# Mutating a minibinder against a Suipraeoptans intestinalis protein

The target is a putative amidase domain-containing protein from Suipraeoptans intestinalis.

Target sequence: MAYFAYEYDCTNFASQIVHWAGMTPIRTQWQWNGTEQARRCWNVAHDFIEYWTLERGYNGGAYLTKADAKRHALPGDLIGYMDKKDYKIWHVTFVQSKSNGKIYVSQHTGDRYNEDWDGIDINNSTCIIVRF

Starting binder sequence: NRRAQIERLRRAINRLRFFIRILFEPPNFGGGPGGSDDIEAVIEMLEEDLEEREEELEEYEASDDEDDEELAEVLEELIEEAEEILEELEDLQ

Co-folded model of the target and the binder:
Amino acid sequence: MAYFAYEYDCTNFASQIVHWAGMTPIRTQWQWNGTEQARRCWNVAHDFIEYWTLERGYNGGAYLTKADAKRHALPGDLIGYMDKKDYKIWHVTFVQSKSNGKIYVSQHTGDRYNEDWDGIDINNSTCIIVRF
Amino acid sequence: NRRAQIERLRRAINRLRFFIRILFEPPNFGGGPGGSDDIEAVIEMLEEDLEEREEELEEYEASDDEDDEELAEVLEELIEEAEEILEELEDLQ
Repeated sequence: MAYFAYEYDCTNFASQIVHWAGMTPIRTQWQWNGTEQARRCWNVAHDFIEYWTLERGYNGGAYLTKADAKRHALPGDLIGYMDKKDYKIWHVTFVQSKSNGKIYVSQHTGDRYNEDWDGIDINNSTCIIVRF
Repeated sequence: NRRAQIERLRRAINRLRFFIRILFEPPNFGGGPGGSDDIEAVIEMLEEDLEEREEELEEYEASDDEDDEELAEVLEELIEEAEEILEELEDLQ
């Protein structure tokens, strides 16, 4: 359990935010203690982003550059980071605020709290926005 | 190990399909067209990836190793999927 917490902490954090904001866990789809699939959607960045975009329809767009994603991002969004070679989403962050064209994010695993996104290396990843 | 490489390629095929679905589906919020700002940029990314994959395929096809033969088959599948996607994107321009 502790080992998986390291790999899944960013997604568990994002899931807790979504749950706290009022979205209802579903045992077979998205729940920390549901079926295996539900636990993956709660804890694994790629499965989480697929669930909330493709399955639930909260797609906020896919943007190949950080600059394009920043232009479209709004407070309350989640941003998933997809590798351009294997298309795996490896990380997720929460957009906490936006001011003067800058966004400020919070995340776990590399903990950051309302930090200027411009200074965060996303490894040239494609950005997938989830917007509720 | 070769099995892990094959599994990663098979997953990449499924993930590429997801990425394309997200690109073509409009956001729920209204305002503007779809998720991607620039279809040309997506085409360029896929073309670059395809070139690298085709070079990789040639290496596996030249190999006498039976494990490389299976990798070549899976890589061919990924290349074919990427080529189909490129055609669809180019038709949209």

Every structure and outcome here reflects a computed prediction of the interface, not a laboratory measurement.

## Step 1: Position 82

The first mutation puts isoleucine in place of Ala82, which lies in the binder's third helix and has no lasting contact with the target.

The result is expected to be a stronger binder and becomes the parent, the design that further mutations build on. Isoleucine also stays clear of the target, so contacts do not explain the gain; it may improve the binder's internal packing.

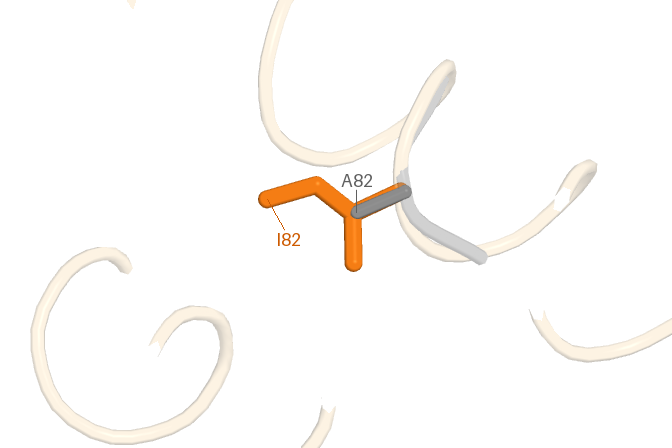
Isoleucine (orange) in place of Ala82 (gray), with no target residue (blue in the close-ups) near enough to draw. In every panel, a dashed line is a polar contact in that particular model; only those that persist from model to model count as bonds in the text.

## Step 2: Positions 15, 18, 28 and 49

This step puts lysine in place of Arg15, tyrosine in place of Phe18, glutamine in place of Asn28 and leucine in place of Asp49. In the first helix, Arg15 rests against target His46, Tyr87 and Lys88, and Phe18 against target Glu50 and Leu54. Loop residue Asn28 hydrogen-bonds to the target backbone at Gly57 and Asn59, and Asp49, in the second helix, to target Tyr87.

A much weaker binder is expected, and the parent stays. Lys15 keeps the same neighbors and Tyr18 adds a hydrogen bond to target Thr53, but the bonds to Gly57 and Tyr87 disappear. Those losses may matter, though no single mutation can be blamed.

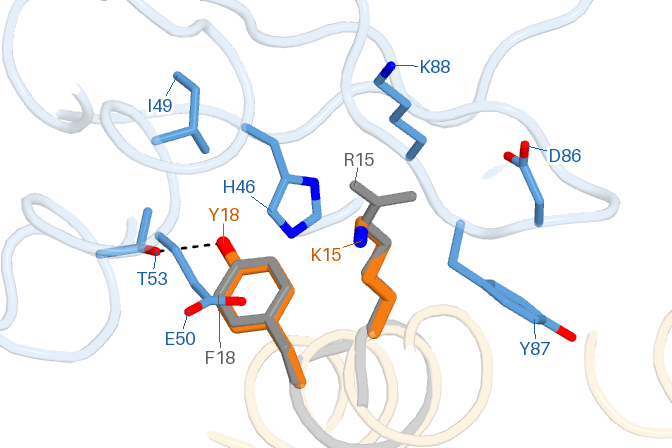
Tyrosine in place of Phe18 and lysine in place of Arg15, with target His46, Glu50, Thr53 and Tyr87.

## Step 3: Position 15

Asparagine goes in place of Arg15, which lies against target His46, Tyr87 and Lys88.

Predicted binding is about the same, so the mutation is not kept. Asn15 leaves Lys88 and hydrogen-bonds to target His46 and the Asp86 backbone, apparently an even trade of reach for polar contacts.

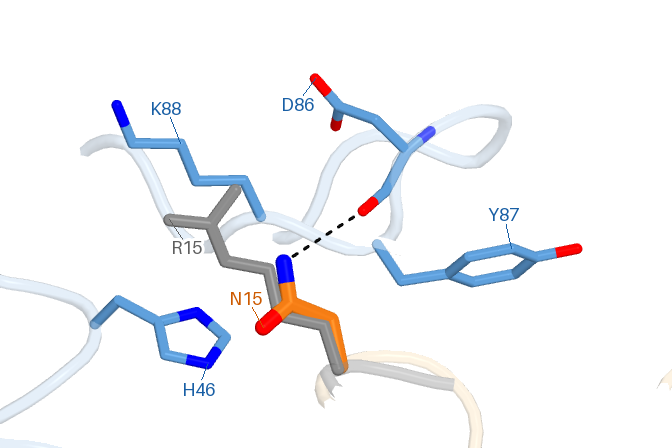
Asparagine in place of Arg15, with target His46, Asp86, Tyr87 and Lys88.

## Step 4: Position 16

Lysine is tried in place of Leu16, a first-helix residue touching target Tyr87.

This variant is expected to be a far weaker binder and is dropped. Lysine still meets Tyr87, but binder Ala12 loses target Asp86, and binder Arg53 loses its bond to the target backbone. A charge is probably costly in this hydrophobic contact, particularly near target Lys85.

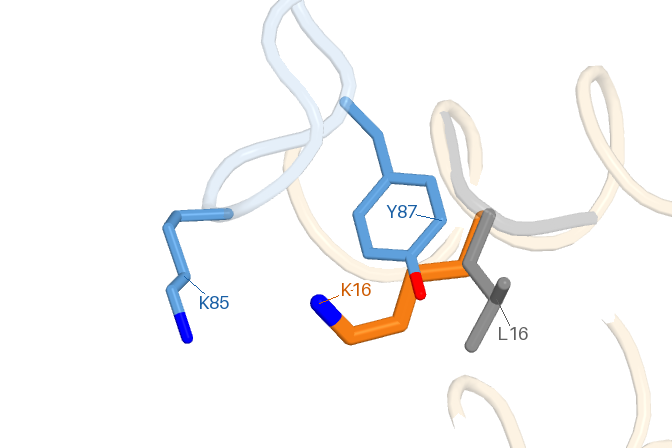
Lysine in place of Leu16, with target Lys85 and Tyr87.

## Step 5: Position 45

In the second helix, glutamate goes in place of Met45, which leans against target Lys84.

The prediction is a weaker binder, so methionine stays. Despite its negative charge, glutamate only grazes target Lys84, along with Leu64. The useful contact is probably with the lysine's hydrocarbon stem, which suits a nonpolar partner.

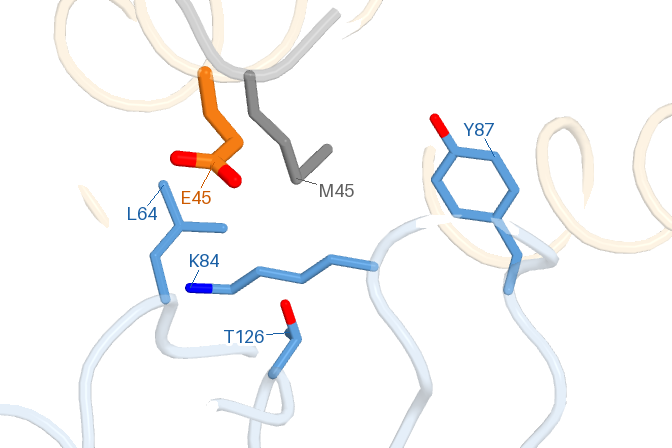
Glutamate in place of Met45, with target Leu64, Lys84, Tyr87 and Thr126.

## Step 6: Position 53

Next comes alanine in place of Arg53, which hydrogen-bonds from the second helix to the backbone of target Lys85.

The variant is expected to bind about as well as the parent, which is retained. Alanine makes no lasting target contact, suggesting that the arginine's bond contributes little.

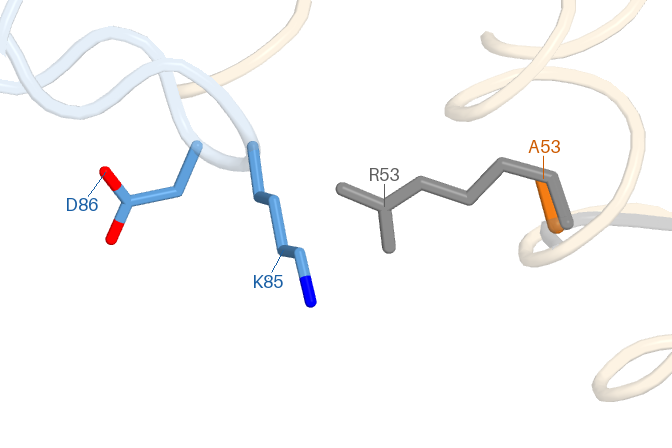
Alanine in place of Arg53, with target Lys85 and Asp86.

## Step 7: Position 46

Asparagine goes in place of Leu46, a second-helix residue that just brushes target Tyr87.

A much weaker binder is expected, and leucine remains. Asn46 gains a hydrogen bond to Tyr87, but binder Asp49 loses its own, and binder Glu52 loses a salt bridge to target Lys85. Short and poorly suited to helices, asparagine may unsettle this stretch.

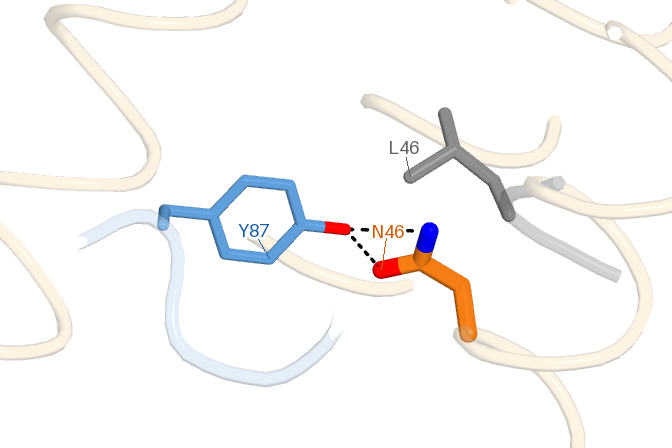
Asparagine in place of Leu46, beside target Tyr87.

## Step 8: Position 46

Proline is now tried in place of Leu46, at the same glancing contact with target Tyr87.

It too is expected to give a far weaker binder and is discarded. Pro46 has no lasting target contact, and binder Ala12 parts from target Asp86. Lacking a backbone amide hydrogen, proline likely distorts the helix.

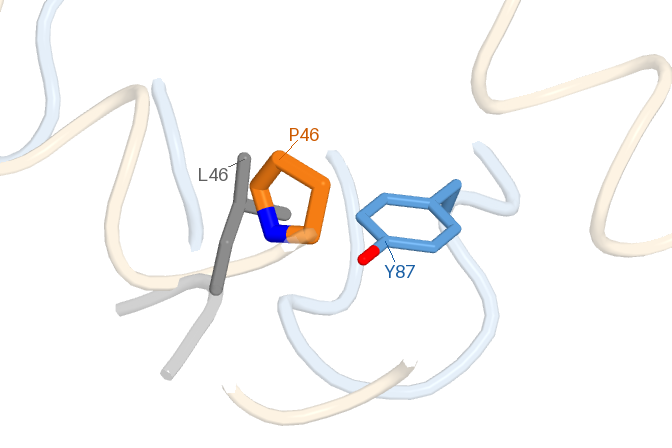
Proline in place of Leu46, beside target Tyr87.

## Step 9: Position 49

This step puts asparagine in place of Asp49, which hydrogen-bonds to target Tyr87.

The design is expected to be a stronger binder and becomes the parent. Asn49 keeps that bond, settles against the tyrosine and adds a hydrogen bond to the backbone of target Lys84. The likely reason is that an amide can donate a hydrogen to a backbone carbonyl, which a carboxylate cannot.

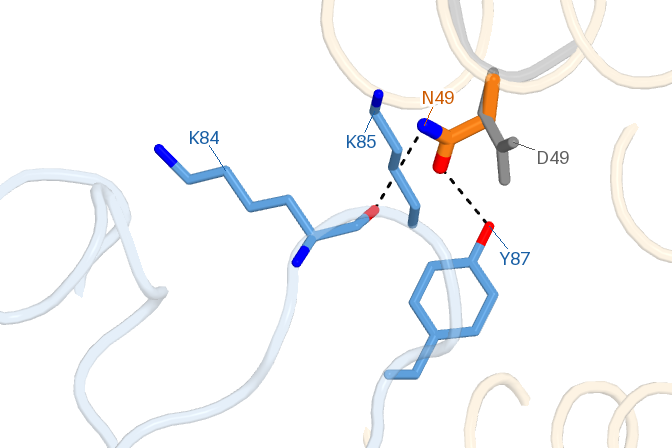
Asparagine in place of Asp49, with target Lys84, Lys85 and Tyr87.

## Step 10: Positions 22, 29, 45 and 52

The mutations are valine in place of Ile22, leucine in place of both Phe29 and Met45, and arginine in place of Glu52. First-helix Ile22 touches target Ile128 and bonds through its backbone to target Asn59, while loop residue Phe29 has no lasting partner. Met45 meets target Lys84, and Glu52 forms a salt bridge with target Lys85.

Expected binding hardly changes, and the parent stands. Val22 and Leu45 preserve the old contacts, Leu29 stays free, and Arg52 lies against Lys85. The salt bridge seems dispensable, although the mutations could offset one another.

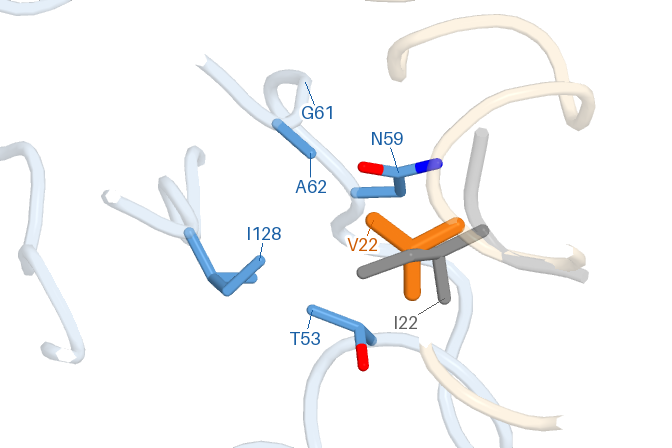
Valine in place of Ile22, with target Thr53, Asn59, Ala62 and Ile128.

## Step 11: Positions 15, 35, 38 and 52

Here asparagine goes in place of Arg15, serine in place of Gly35, asparagine in place of Asp38 and aspartate in place of Glu52. Arg15 touches target His46, Tyr87 and Lys88, and Glu52 pairs with target Lys85. Loop residues Gly35 and Asp38 have no lasting target contacts.

The combination is expected to be a stronger binder, and all of it passes into the parent. The binder shifts on the target, with Ser35 hydrogen-bonding to the backbone of target Ala62 and, through its own backbone, to target Tyr63. Asn15 bonds as in step 3, Asn38 stays free, and Asp52 only skims Lys85. Since Asn15 alone was neutral, the loop's new attachment is a plausible cause, but no variant isolates it.

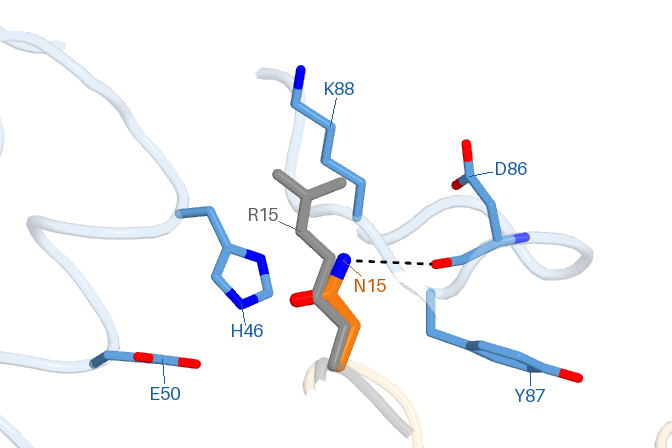
Asparagine in place of Arg15, with target His46, Glu50, Asp86, Tyr87 and Lys88.

## Step 12: Position 41

Histidine goes in place of Ala41, a second-helix residue that scarcely reaches target Leu64.

Neither a stronger nor a weaker binder is expected, so alanine stays. His41 contacts target Leu64 and Thr65, but the binder shifts and its Gly32 loses a backbone bond to target Arg131. The gains and losses may cancel.

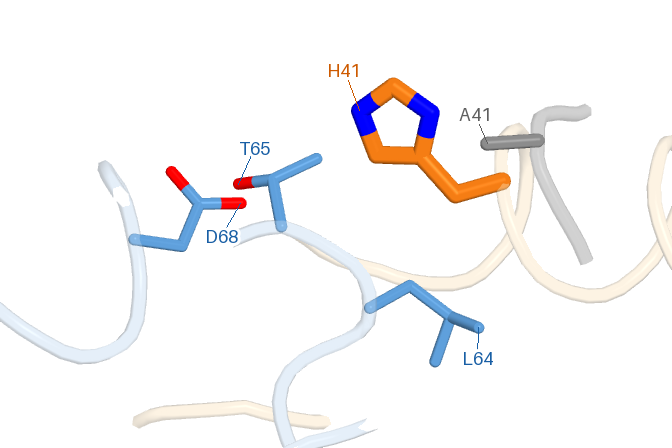
Histidine in place of Ala41, with target Leu64, Thr65 and Asp68.

## Step 13: Position 19

Methionine is tried in place of Phe19, which extends from the first helix among target Ala62, Leu64, Met82 and Thr126.

The variant is expected to be a weaker binder and is set aside. Met19 touches only target Met82 and Tyr87. A flexible chain probably fills this broad, mostly nonpolar patch less well than an aromatic ring.

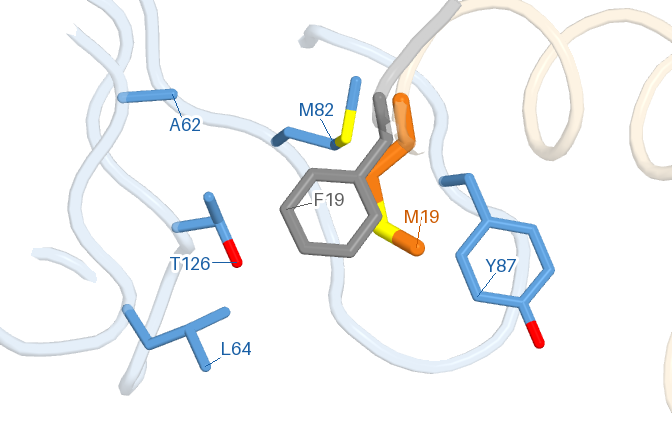
Methionine in place of Phe19, with target Ala62, Leu64, Met82, Tyr87 and Thr126.

## Step 14: Positions 34, 35, 36 and 49

This step puts arginine in place of Gly34, tryptophan in place of Ser35, and leucine in place of both Ser36 and Asn49. The loop residues hydrogen-bond along the target strand at Ala62 and Tyr63, and Asn49 bonds to target Lys84 and Tyr87.

The prediction is a far weaker binder, leaving the parent unchanged. The binder shifts and all those bonds vanish. Arg34 rests against target Gly61 and Tyr63, and Leu49 against Tyr87, while Trp35 and Leu36 lose touch. Bulk may pry the loop away, but Leu49, also present in step 2, could be responsible too.

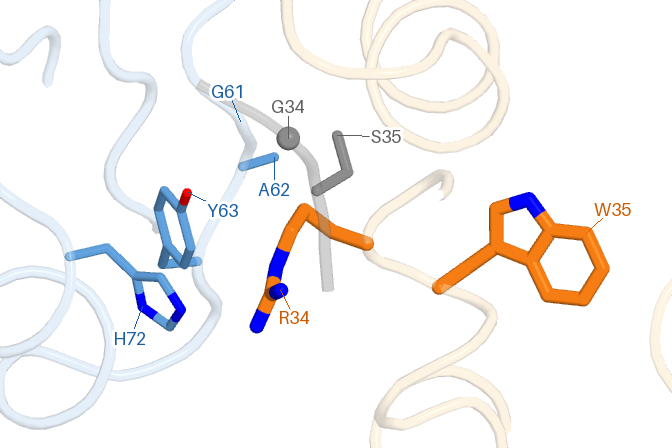
Arginine in place of Gly34 and tryptophan in place of Ser35, with the old binder overlaid on the new pose beside target Gly61, Ala62, Tyr63 and His72.

## Step 15: Position 16

Histidine goes in place of Leu16, which still sits against target Tyr87.

A weaker binder is expected, so leucine is kept. His16 maintains the contact and adds a hydrogen bond to Tyr87, while binder Phe19 loses target Thr126. Together with the lysine result, this suggests that polar side chains fit here less well than leucine.

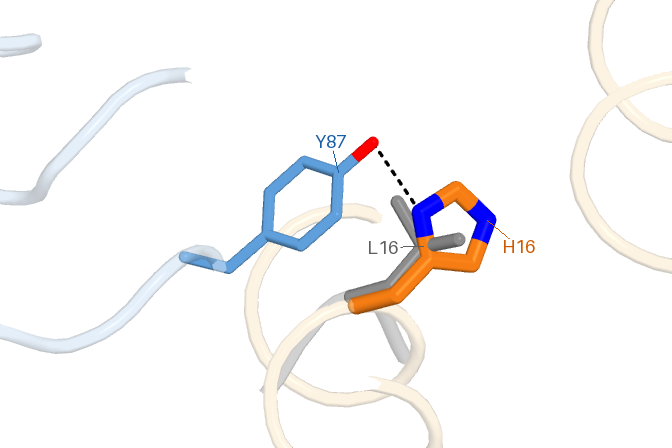
Histidine in place of Leu16, beside target Tyr87.

## Step 16: Positions 16, 18, 28 and 46

The mutations are isoleucine in place of Leu16, alanine in place of Phe18, glutamine in place of Asn28 and phenylalanine in place of Leu46. Leu16 touches target Tyr87, which Leu46 only brushes. Phe18 covers target Ile49, Glu50, Leu54 and Met82, and Asn28 grazes target Asn59.

Together they are expected to make a weaker binder, and none is kept. Ile16 and Phe46 both meet Tyr87, and Gln28 reaches target Gly57 and Tyr58, but Ala18 retains only Glu50. Losing that ring is a plausible cost, though it is not tested alone.

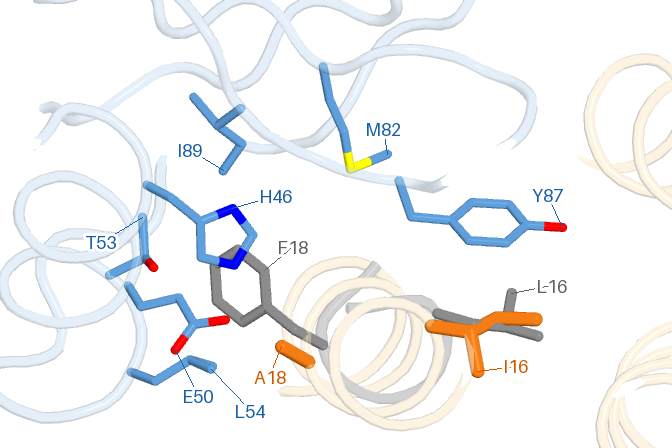
Alanine in place of Phe18 and isoleucine in place of Leu16, with target Glu50, Leu54, Met82 and Tyr87.

## Step 17: Position 46

Glutamine is tried in place of Leu46, at the edge of target Tyr87.

This design is expected to be a comparable binder, and the parent holds. Gln46 lies against Tyr87 and hydrogen-bonds to it. Longer and more at home in a helix than asparagine, glutamine may preserve the support that leucine provides.

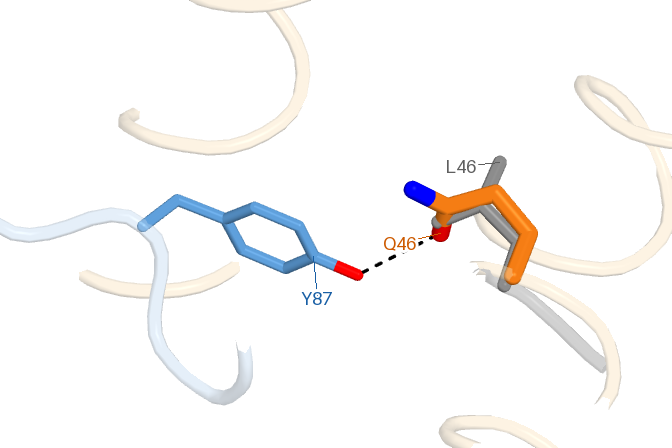
Glutamine in place of Leu46, beside target Tyr87.

## Step 18: Position 46

Valine goes in place of Leu46, again at the light contact with target Tyr87.

A much weaker binder is expected, and the mutation is dropped. Val46 makes no lasting target contact, and binder Gly32 loses its bond to target Arg131. Valine is short and branches close to the backbone, so reach and helix compatibility appear to matter more here than hydrophobicity alone.

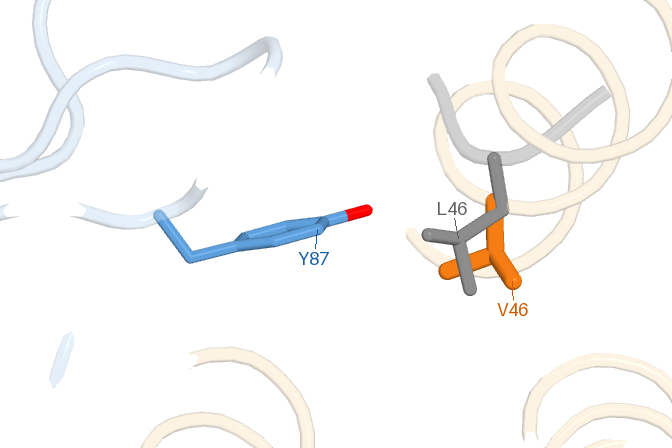
Valine in place of Leu46, beside target Tyr87.

## What this target wants from a binder

The best design comes from step 11 and carries Asn15, Ser35, Asn38, Asn49, Asp52 and Ile82. It is expected to be a far stronger binder than the starting design, and its interface is confidently predicted.

Final binder sequence: NRRAQIERLRRAINNLRFFIRILFEPPNFGGGPGSSDNIEAVIEMLEENLEDREEELEEYEASDDEDDEELAEVLEELIEEIEEILEELEDLQ

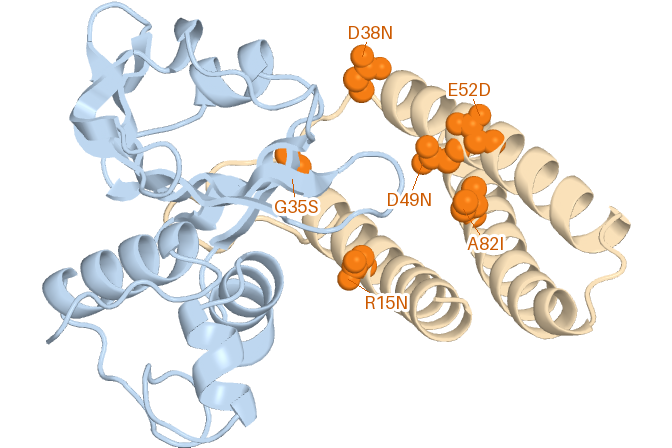
The final complex, with the target pale blue, the binder pale orange and side chains that differ from the start as orange spheres.

The predictions favor a hydrophobic face on the binder's first helix: Leu16 against target Tyr87, an aromatic ring at 19 over target Ala62, Leu64, Met82 and Thr126, and probably another at 18 against the target helix bearing Glu50 and Leu54. They also appear to favor small loop residues at binder positions 34 to 36, hydrogen-bonded along target Ala62 and Tyr63, though that evidence comes from combined mutations.

On the second helix, they favor a nonpolar side chain at 45, leucine or glutamine at 46, and asparagine at 49 to link target Tyr87 with the Lys84 backbone. Binder positions 15, 41, 52 and 53 tolerate the changes tried, and isoleucine at 82 helps from outside the interface.

The predictions disfavor lysine or histidine at binder position 16, methionine at 19, glutamate at 45, and short or helix-breaking residues at 46. Bulky loop residues and leucine at 49 also call for caution.